The target is bacterial riboflavin kinase.

Target sequence: MFSGIVVHGDGLGRDFGFPTANIDCQIKKGSNVATGVFASIITIDKKQYNGVLVVMPKNDGSYKFEVHVFGFEADLYGKYLEADLVQKVSEVERYDSKEELLVKIKQDIEMVKEVFAGRT

Starting minibinder sequence: NPEPSPEAIELVRELVKVMVKNTKELNKDDPEVQEALSQFSEEALDKMSYNELYKASATVVRVARESGSEAAQIIIEIILLQGFYWLENQ

Modelled complex:
């Protein structure tokens, strides 16, 4: 479980005209933290939502936690949230070529479709 | 902002095609999604400049988030995380 205050993200979403949200989550140095893109349960104000937590390693040994909360209709910034990881749906890694990247993206898409089959 | 290489532009084009295709497929019964993305046929995307592709991607991201489809939203996040991050690190 990860938790913290929602802050404005510094990531790619700003460049596409939509804000991103990060969790100000402090992780003890040397902790063994799972990285990736995770389907998650997000708790805000004692209410649960489906969402996504992205756990990305940074060059300085710390972690970036990007959060996406589905169906939350209020301002997320400044709220405290808890994220419980349910299932990894993608890795956070680098690829040597455009072709390898596209193959991996297409594989991840098929996994997401299988995971969410019948959840509509 | 400098214009990206021809190779990067073509990757962006492919990523936007993937975004549009999957958002439409996951929302086949939502006429608002179908209409909002109708302008982004593969043929139309093939003719777009980088700036047009960038705007198209922003539109698809917004449409996917408004659709309420959790699968479509996660797919968009994967593409944004992996695809555009890779482009920035070329």
């Amino acid at each position: 479980m990860f938790s913290g205050i929602v802050v404005h993200g510094d990531g790619l979403g700003r460049d596409f005209g939509f804000p991103t949200a990060n969790i100000d989550c402090q992780i003890k140095k040397g902790s063994n933290v799972a990285t990736g893109v995770f389907a998650s349960i997000i708790t805000i104000d004692k209410k649960q939502y489906n969402g996504v937590l992205v756990v990305m390693p940074k060059n300085d040994g710390s972690y970036k936690f990007e959060v996406h909360v589905f169906g939350f209709e209020a301002d997320l910034y400044g709220k405290y949230l808890e994220a419980d990881l349910v299932q990894k749906v993608s890795e956070v890694e680098r690829y040597d070529s455009k072709e390898e990247l596209l193959v991996k993206i297409k594989q991840d898409i098929e996994m997401v479709k299988e995971v969410f089959a019948g959840r509509t | 902002n400098p214009e990206p290489s021809p190779e990067a532009i073509e990757l962006v084009r492919e990523l936007v095609k993937v975004m549009v295709k999957n958002t439409k497929e996951l929302n086949k019964d939502d006429p608002e999604v179908q209409e909002a993305l109708s302008q982004f046929s593969e043929e139309a995307l093939d003719k777009m400049s980088y700036n047009e592709l960038y705007k198209a991607s922003a539109t698809v991201v917004r449409v996917a988030r408004e659709s309420g489809s959790e699968a479509a939203q996660i797919i968009i996040e994967i593409i944004l995380l992996q695809g555009f991050y890779w482009l920035e690190n070329q």

Every structure and every effect on binding described here is computed, not measured.

## Step 1: p.Val18Glu and p.Glu77Tyr

Under p.Val18Glu and p.Glu77Tyr, predicted affinity for the target holds steady. In binder helix 1, Val18 only grazes target Lys106 and Ile109, whereas glutamate forms a salt bridge with Lys106. In helix 5, Glu77 hydrogen-bonds to target His68 but sits near the like charge of Glu66. Tyrosine instead hydrogen-bonds to Glu66 and lies against target Phe18, Thr20, Val52 and Val54. These attractive contacts bring no net benefit, so the starting design remains the template, the best design so far, on which the next substitutions are made.

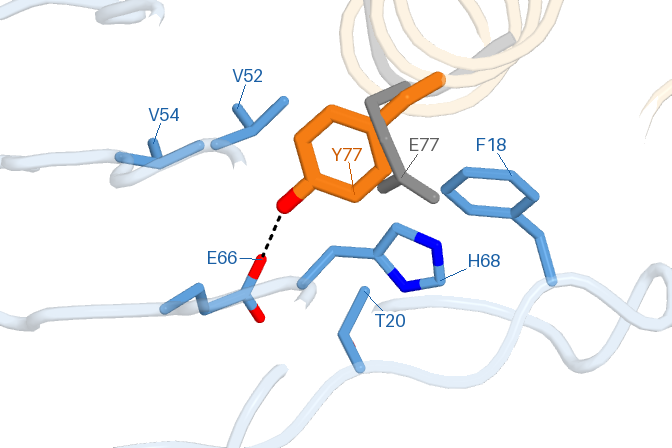
The p.Glu77Tyr site, with the old side chain in gray, the new one in orange, and target residues including Phe18, Glu66 and His68 in blue. These views use one predicted model apiece and draw its polar contacts as dashes; a bond that most other predictions lack is treated as absent in the text.

## Step 2: p.Arg65Ser and p.Glu70Gly

For p.Arg65Ser with p.Glu70Gly, the predicted consequence for complex formation is a loss. Arg65, in binder helix 4, rests on target Phe18, while Glu70 hydrogen-bonds to target Asn50 and touches Phe70. The small replacements hardly reach the target, and glycine may also loosen helix 5. Either substitution could be responsible, and neither is kept.

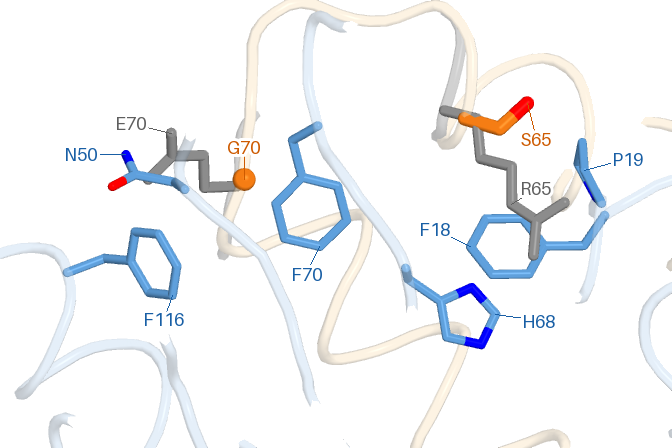
The p.Arg65Ser and p.Glu70Gly sites, with target Phe18, Asn50 and Phe70.

## Step 3: p.Leu15Pro and p.Tyr54Ala

Owing to p.Leu15Pro and p.Tyr54Ala, the modelled complex weakens sharply. Tyr54, in binder helix 4, covers target Asp15 and Phe16 and hydrogen-bonds to the Asp15 backbone; alanine retains only the Phe16 contact. Binder Leu15 scarcely meets the target, but proline could distort helix 1, which would fit nearby Leu11 losing target Leu101 and Leu102. The two effects cannot be separated, and the template stands.

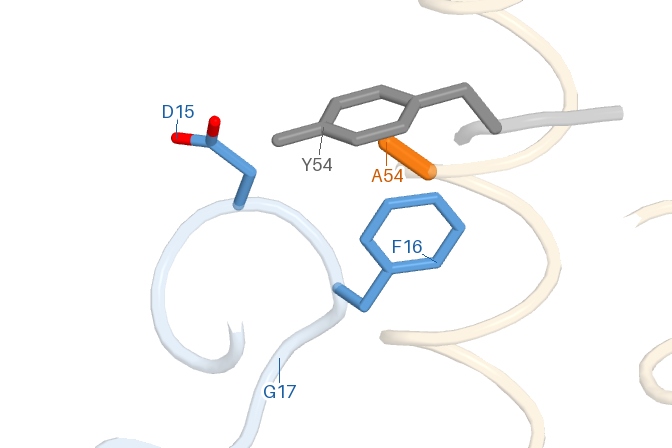
The p.Tyr54Ala site, beside target Asp15, Phe16 and Gly17.

## Step 4: p.Asn22Met and p.Glu77Trp

With p.Asn22Met and p.Glu77Trp, predicted affinity is compromised. In binder helix 1, methionine preserves the contact of Asn22 with target Ile109 but gives up its hydrogen bond to Lys113. Trp77 spreads over target Phe18, Val52, Val54, Glu66 and His68 without the glutamate's hydrogen bond. The added nonpolar surface may not repay the lost polar interactions, and the pair is dropped.

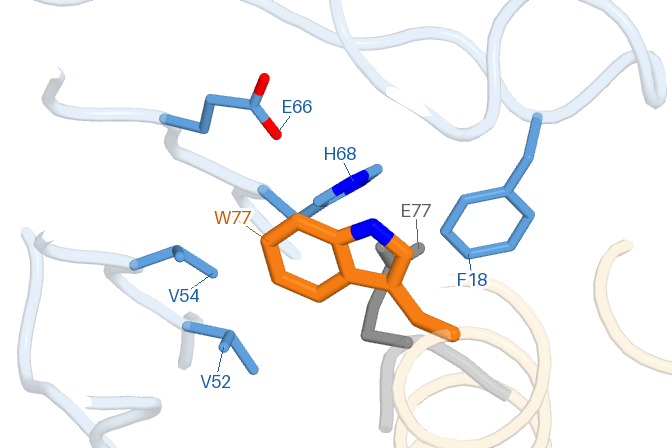
The p.Glu77Trp site, among target Phe18, Val52, Val54, Glu66 and His68.

## Step 5: p.Ala71Tyr

Under p.Ala71Tyr, computed affinity goes down. Ala71, early in binder helix 5, sits against target Phe116. Tyrosine extends to target Ala117 and Thr120 and hydrogen-bonds to the backbone of Phe116 and Ala117. Elsewhere, contacts shift, with binder Arg65 leaving target Phe18 and binder Leu80 leaving target Phe16. Accommodating the ring perhaps changes how the binder sits, and alanine stays.

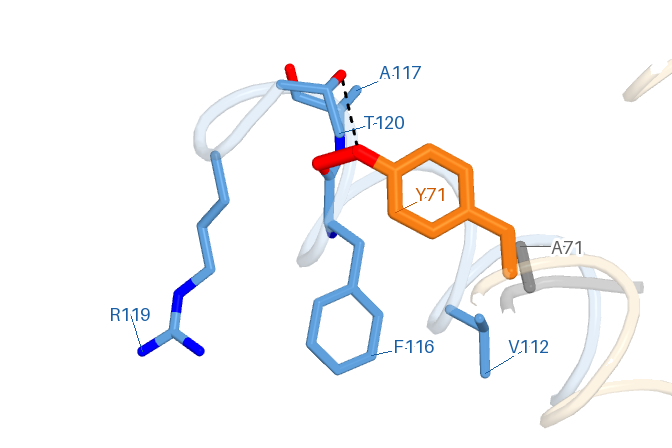
The p.Ala71Tyr site, with target Phe116, Ala117 and Thr120.

## Step 6: p.Ala71Phe

The expected consequence of p.Ala71Phe is a loss in binding. Like alanine, phenylalanine touches only target Phe116, while binder Ile75 and Ile78 lose target Val112 and Ser90, respectively. This again suggests that a ring here unsettles helix 5, and the template is unchanged.

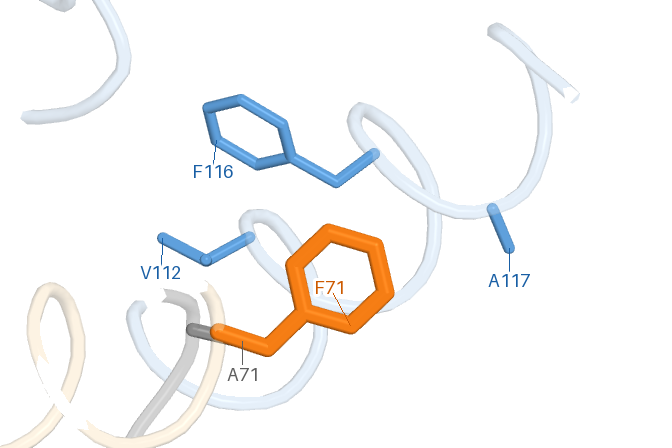
The p.Ala71Phe site, with target Val112, Phe116 and Ala117.

## Step 7: p.Asn22Arg and p.Ala71Ile

Owing to p.Asn22Arg and p.Ala71Ile, the predicted complex weakens. Arg22 still meets target Ile109, but replaces a hydrogen bond to Lys113 with a nearby like charge. Ile71 adds bulk without finding a partner beyond target Phe116. Repulsion and crowding are both plausible causes, and neither substitution goes forward.

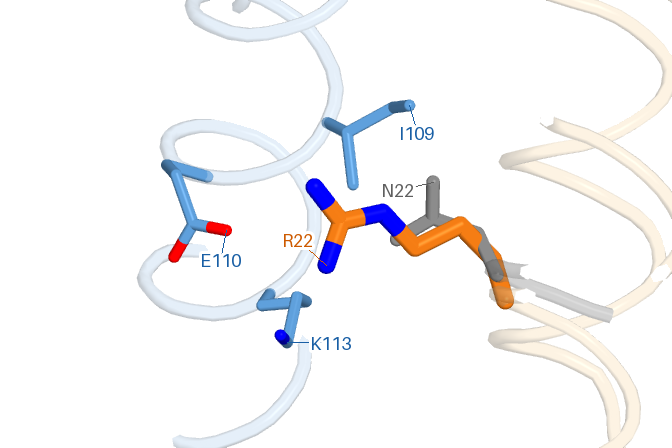
The p.Asn22Arg site, facing target Ile109, Glu110 and Lys113.

## Step 8: p.Val18Trp and p.Ala71Phe

With p.Val18Trp and p.Ala71Phe, modelled affinity is severely compromised. Tryptophan turns the marginal contact of Val18 into a broad one with target Leu102, Ile105, Lys106 and Ile109, but binder Asn22 loses Ile109. Phe71 again meets only target Phe116. The drop exceeds that for p.Ala71Phe alone, suggesting that tryptophan adds crowding of its own. Both are discarded.

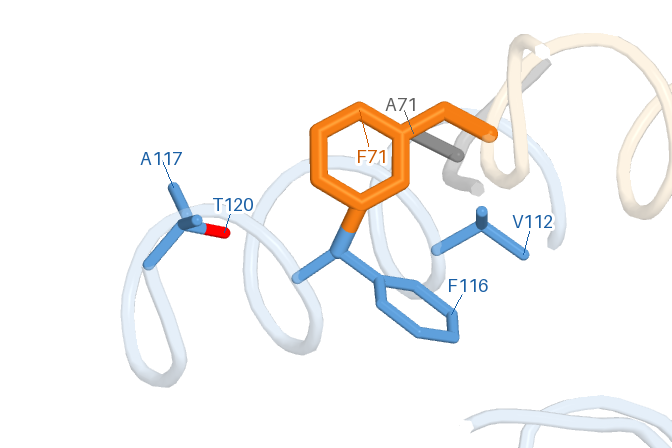
The p.Ala71Phe site, with target Val112, Phe116, Ala117 and Thr120.

## Step 9: p.Leu80Ile and p.Phe84Leu

Under p.Leu80Ile and p.Phe84Leu, predicted affinity is about the same. In binder helix 5, Leu80 touches target Phe16 and Phe18, and isoleucine keeps only Phe18. Leu84 retains the phenylalanine's contact with target Phe16 and adds Leu12. This looks like an even exchange of hydrophobic contacts, and the template stays.

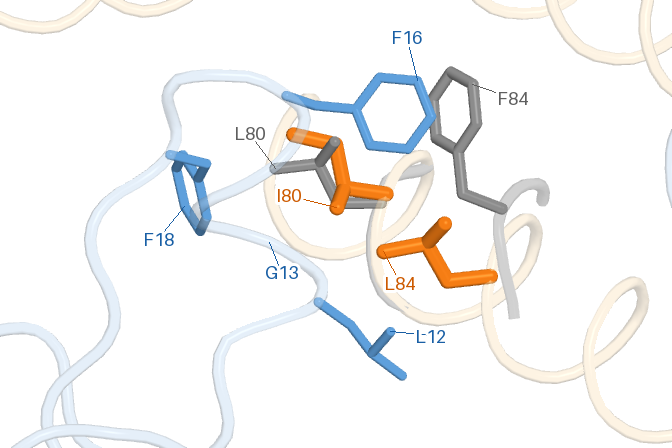
The p.Leu80Ile and p.Phe84Leu sites, against target Leu12, Phe16 and Phe18.

## Step 10: p.Glu88Pro

For p.Glu88Pro, the computed result is no real difference in complex formation. Both residues rest on target Leu12. Proline is probably tolerated because position 88 lies near the binder's C terminus, with little helix left to disrupt. It is not adopted.

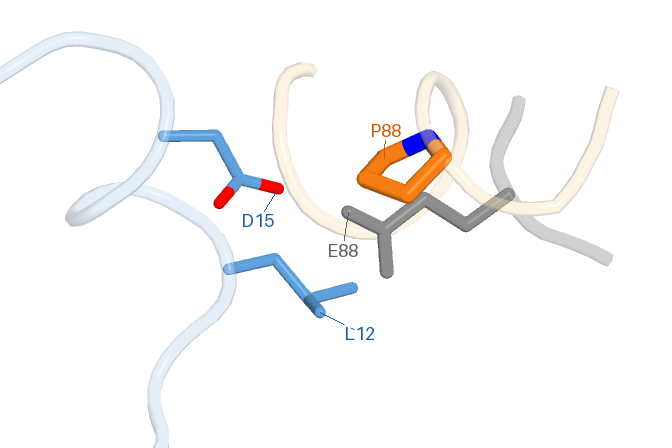
The p.Glu88Pro site, near target Leu12 and Asp15.

## Step 11: p.Ala71Asn and p.Trp86Ser

Owing to p.Ala71Asn and p.Trp86Ser, the modelled complex weakens greatly. Trp86, late in binder helix 5, hydrogen-bonds to the backbone of target Tyr95 and nestles among Tyr95, Ser97, Lys98 and Leu101. Serine merely brushes Leu101. Asn71, meanwhile, touches target Val112 and hydrogen-bonds to the Phe116 backbone. Emptying the tryptophan site seems the likelier cause, although it is not tested alone. Neither is kept.

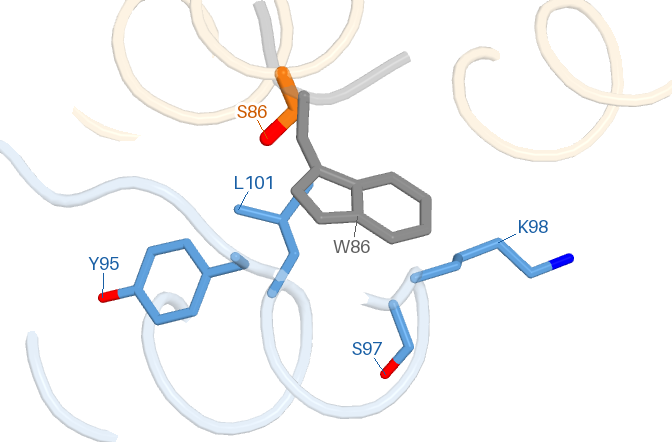
The p.Trp86Ser site, among target Tyr95, Ser97, Lys98 and Leu101.

## Step 12: p.Ala71Glu

With p.Ala71Glu, expected affinity is essentially unaltered. Glutamate keeps the contact with target Phe116 and reaches Lys113. A flexible acidic chain beside a lysine may be easier to accommodate than a rigid ring, but it offers no advantage, so the template retains alanine.

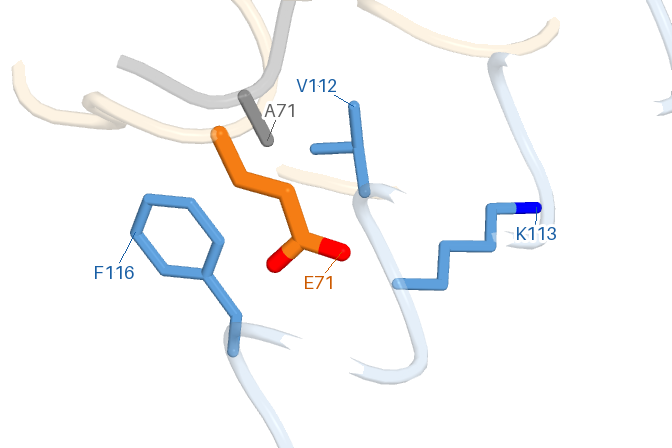
The p.Ala71Glu site, with target Val112, Lys113 and Phe116.

## Step 13: p.Arg65Ala

Under p.Arg65Ala, predicted affinity goes up substantially. Arginine leans on target Phe18, whereas alanine makes no lasting contact, so the benefit appears indirect. Binder Glu77 no longer sits close to the like charge of target Glu66 and now meets Val52 and Phe70, while binder Ile74 trades target Val52 for Val89.

Helix 5 may thus settle more comfortably. Simply losing the Phe18 contact is not sufficient, since several earlier variants lose it without benefit. Serine here also brings no gain in step 2, where the accompanying glycine may mask one. The Ala65 design becomes the template.

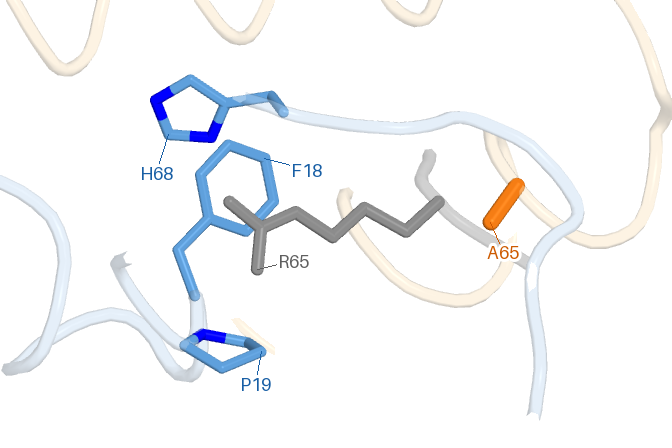
The p.Arg65Ala site, near target Phe18, Pro19 and His68.

## Step 14: p.Glu70Phe and p.Ile75Val

Together, p.Glu70Phe and p.Ile75Val make no appreciable difference to predicted complex formation. In the new template, binder Glu70 hydrogen-bonds to target Asn50 and forms a salt bridge with Arg119. Phenylalanine exchanges these for wider packing, including target Ala39 and Gly51, and a main-chain hydrogen bond to Arg119. Shortening binder Ile75 keeps target Ile109 but loses Val112. Gains and losses may cancel, and the pair is left behind.

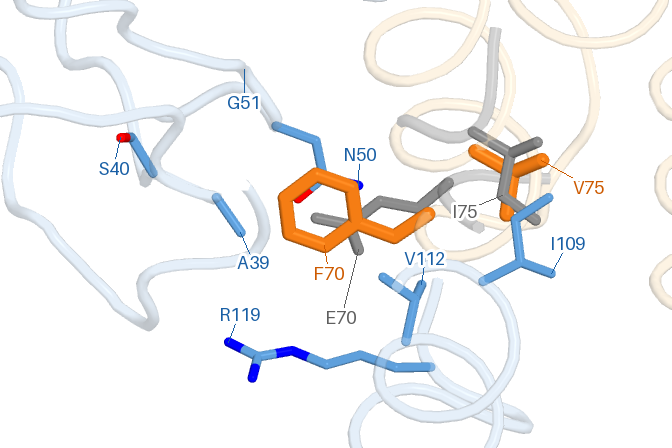
The p.Glu70Phe and p.Ile75Val sites, with target Ala39, Asn50, Ile109, Val112 and Arg119.

## Step 15: p.Glu77Thr and p.Leu81Val

Owing to p.Glu77Thr and p.Leu81Val, the modelled complex strengthens. Thr77 gives up the hydrogen bond to target His68 but fits against Phe18, Val52 and His68. A turn along the helix, Val81 keeps the leucine's contact with target Val54 and loses Val37. This largely nonpolar sheet surface, with acidic Glu66 nearby, plausibly prefers compact, uncharged partners. Neither substitution can be credited alone, and both enter the template.

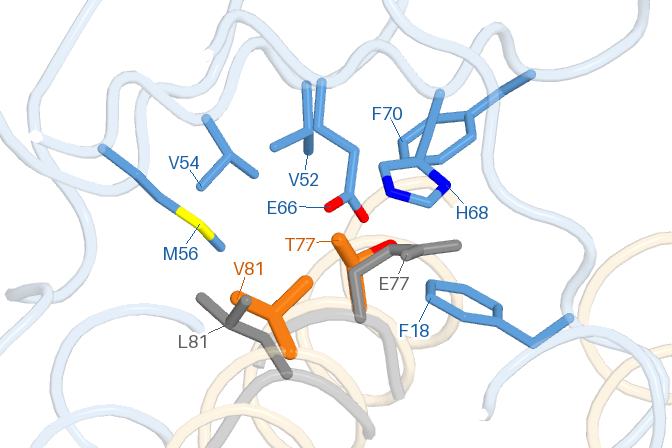
The p.Glu77Thr and p.Leu81Val sites, over target Phe18, Val52, Val54, Glu66 and His68.

## Step 16: p.Asn22Asp and p.Tyr54Ile

With p.Asn22Asp and p.Tyr54Ile, computed affinity is effectively unaltered. Asp22 converts the hydrogen bond with target Lys113 into a salt bridge but loses Ile109. Ile54 covers target Asp15 and Phe16 as tyrosine does, suggesting that the ring is dispensable. The template does not change.

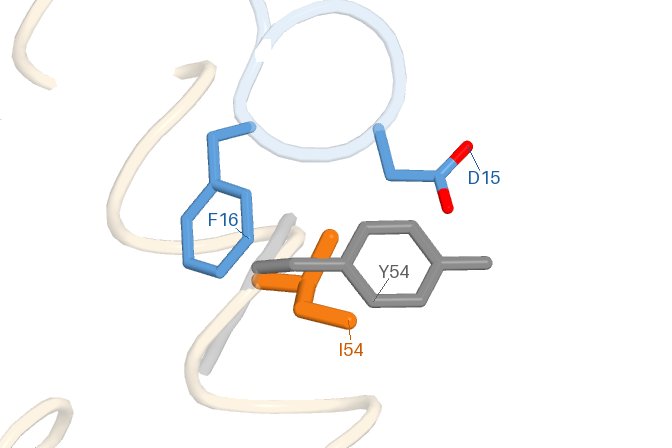
The p.Tyr54Ile site, beside target Asp15 and Phe16.

## Step 17: p.Ala58Glu

Under p.Ala58Glu, predicted affinity holds steady. Ala58, in binder helix 4, makes a main-chain hydrogen bond with target Phe16, whereas glutamate rests against Gly17. That loop residue offers no charge to pair with, which may explain the lack of benefit. Alanine remains.

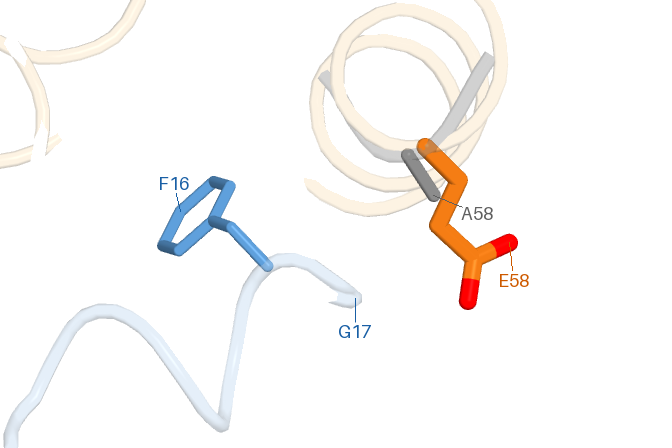
The p.Ala58Glu site, beside target Phe16 and Gly17.

## Step 18: p.Val18Leu and p.Tyr54Lys

For p.Val18Leu with p.Tyr54Lys, the predicted consequence for complex formation is a gain. Leucine settles onto target Lys106 and Ile109, which valine only skims, apparently filling the gap without tryptophan's bulk. Lys54 preserves the packing against target Asp15 and Phe16 and adds a salt bridge to Asp15, as suits a long aliphatic chain with a positive tip. Their separate contributions are unknown, and both join the template.

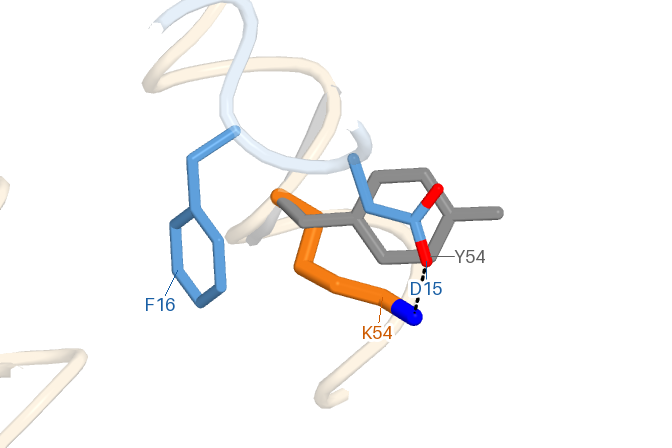
The p.Tyr54Lys site, beside target Asp15 and Phe16.

## Step 19: p.Trp86Gln

After p.Trp86Gln, the modelled complex stays about as strong as before. Glutamine keeps the hydrogen bond to the target Tyr95 backbone and the contact with Leu101, but loses the rest of the indole's packing; binder Tyr85 picks up target Arg94. Set beside serine in step 11, this suggests that reaching the backbone with a donor matters more than ring size. The template keeps tryptophan.

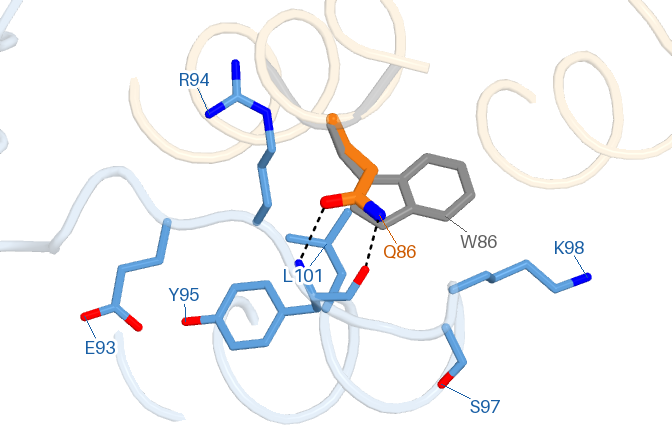
The p.Trp86Gln site, among target Arg94, Tyr95, Lys98 and Leu101.

## The final design and what the target wants

The best design carries p.Val18Leu, p.Tyr54Lys, p.Arg65Ala, p.Glu77Thr and p.Leu81Val. It is predicted to bind far better than the start, and its interface is modelled with confidence.

Final sequence: NPEPSPEAIELVRELVKLMVKNTKELNKDDPEVQEALSQFSEEALDKMSYNELKKASATVVRVAAESGSEAAQIIITIILVQGFYWLENQ

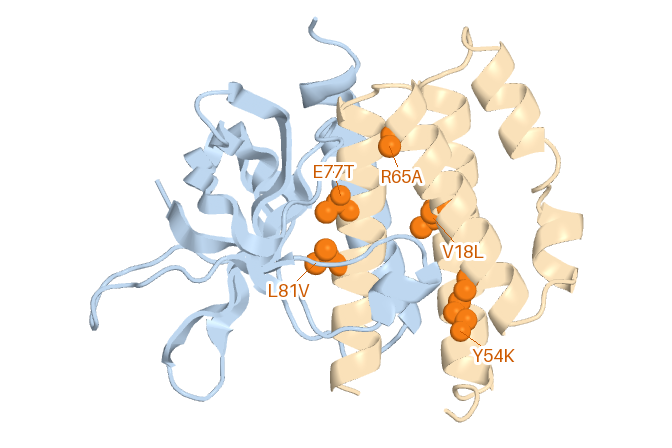
The whole final complex, with the target in pale blue, the binder in pale orange, and side chains that differ from the start as orange spheres.

The predictions favor a largely hydrophobic helix 5 as the core of the interface. Binder Ile74, Ile75, Ile78 and Ile79 cover a target surface that includes Val89, Ile109, Val112 and Phe116, while binder Leu80 and Phe84 meet target Phe18 and Phe16. Compact, uncharged residues at 77 and 81 are favored as a pair over the target's sheet, and alanine at 65 gives the clearest single benefit. Position 86 appears to need a donor long enough to reach the target Tyr95 backbone, either tryptophan or glutamine.

On the flanks, the favored combination is a medium-sized aliphatic residue at binder position 18, against target Lys106 and Ile109, with lysine at 54 beside target Asp15. Asparagine or aspartate at 22 complements target Lys113.

The predictions argue directly against aromatic rings at binder position 71. From paired substitutions only, they also caution against proline within helix 1, glycine at 70, tryptophan at 18 or 77, arginine or methionine at 22, and very short side chains at 54 or 86. Throughout, they favor a good match of size and charge over added contact alone.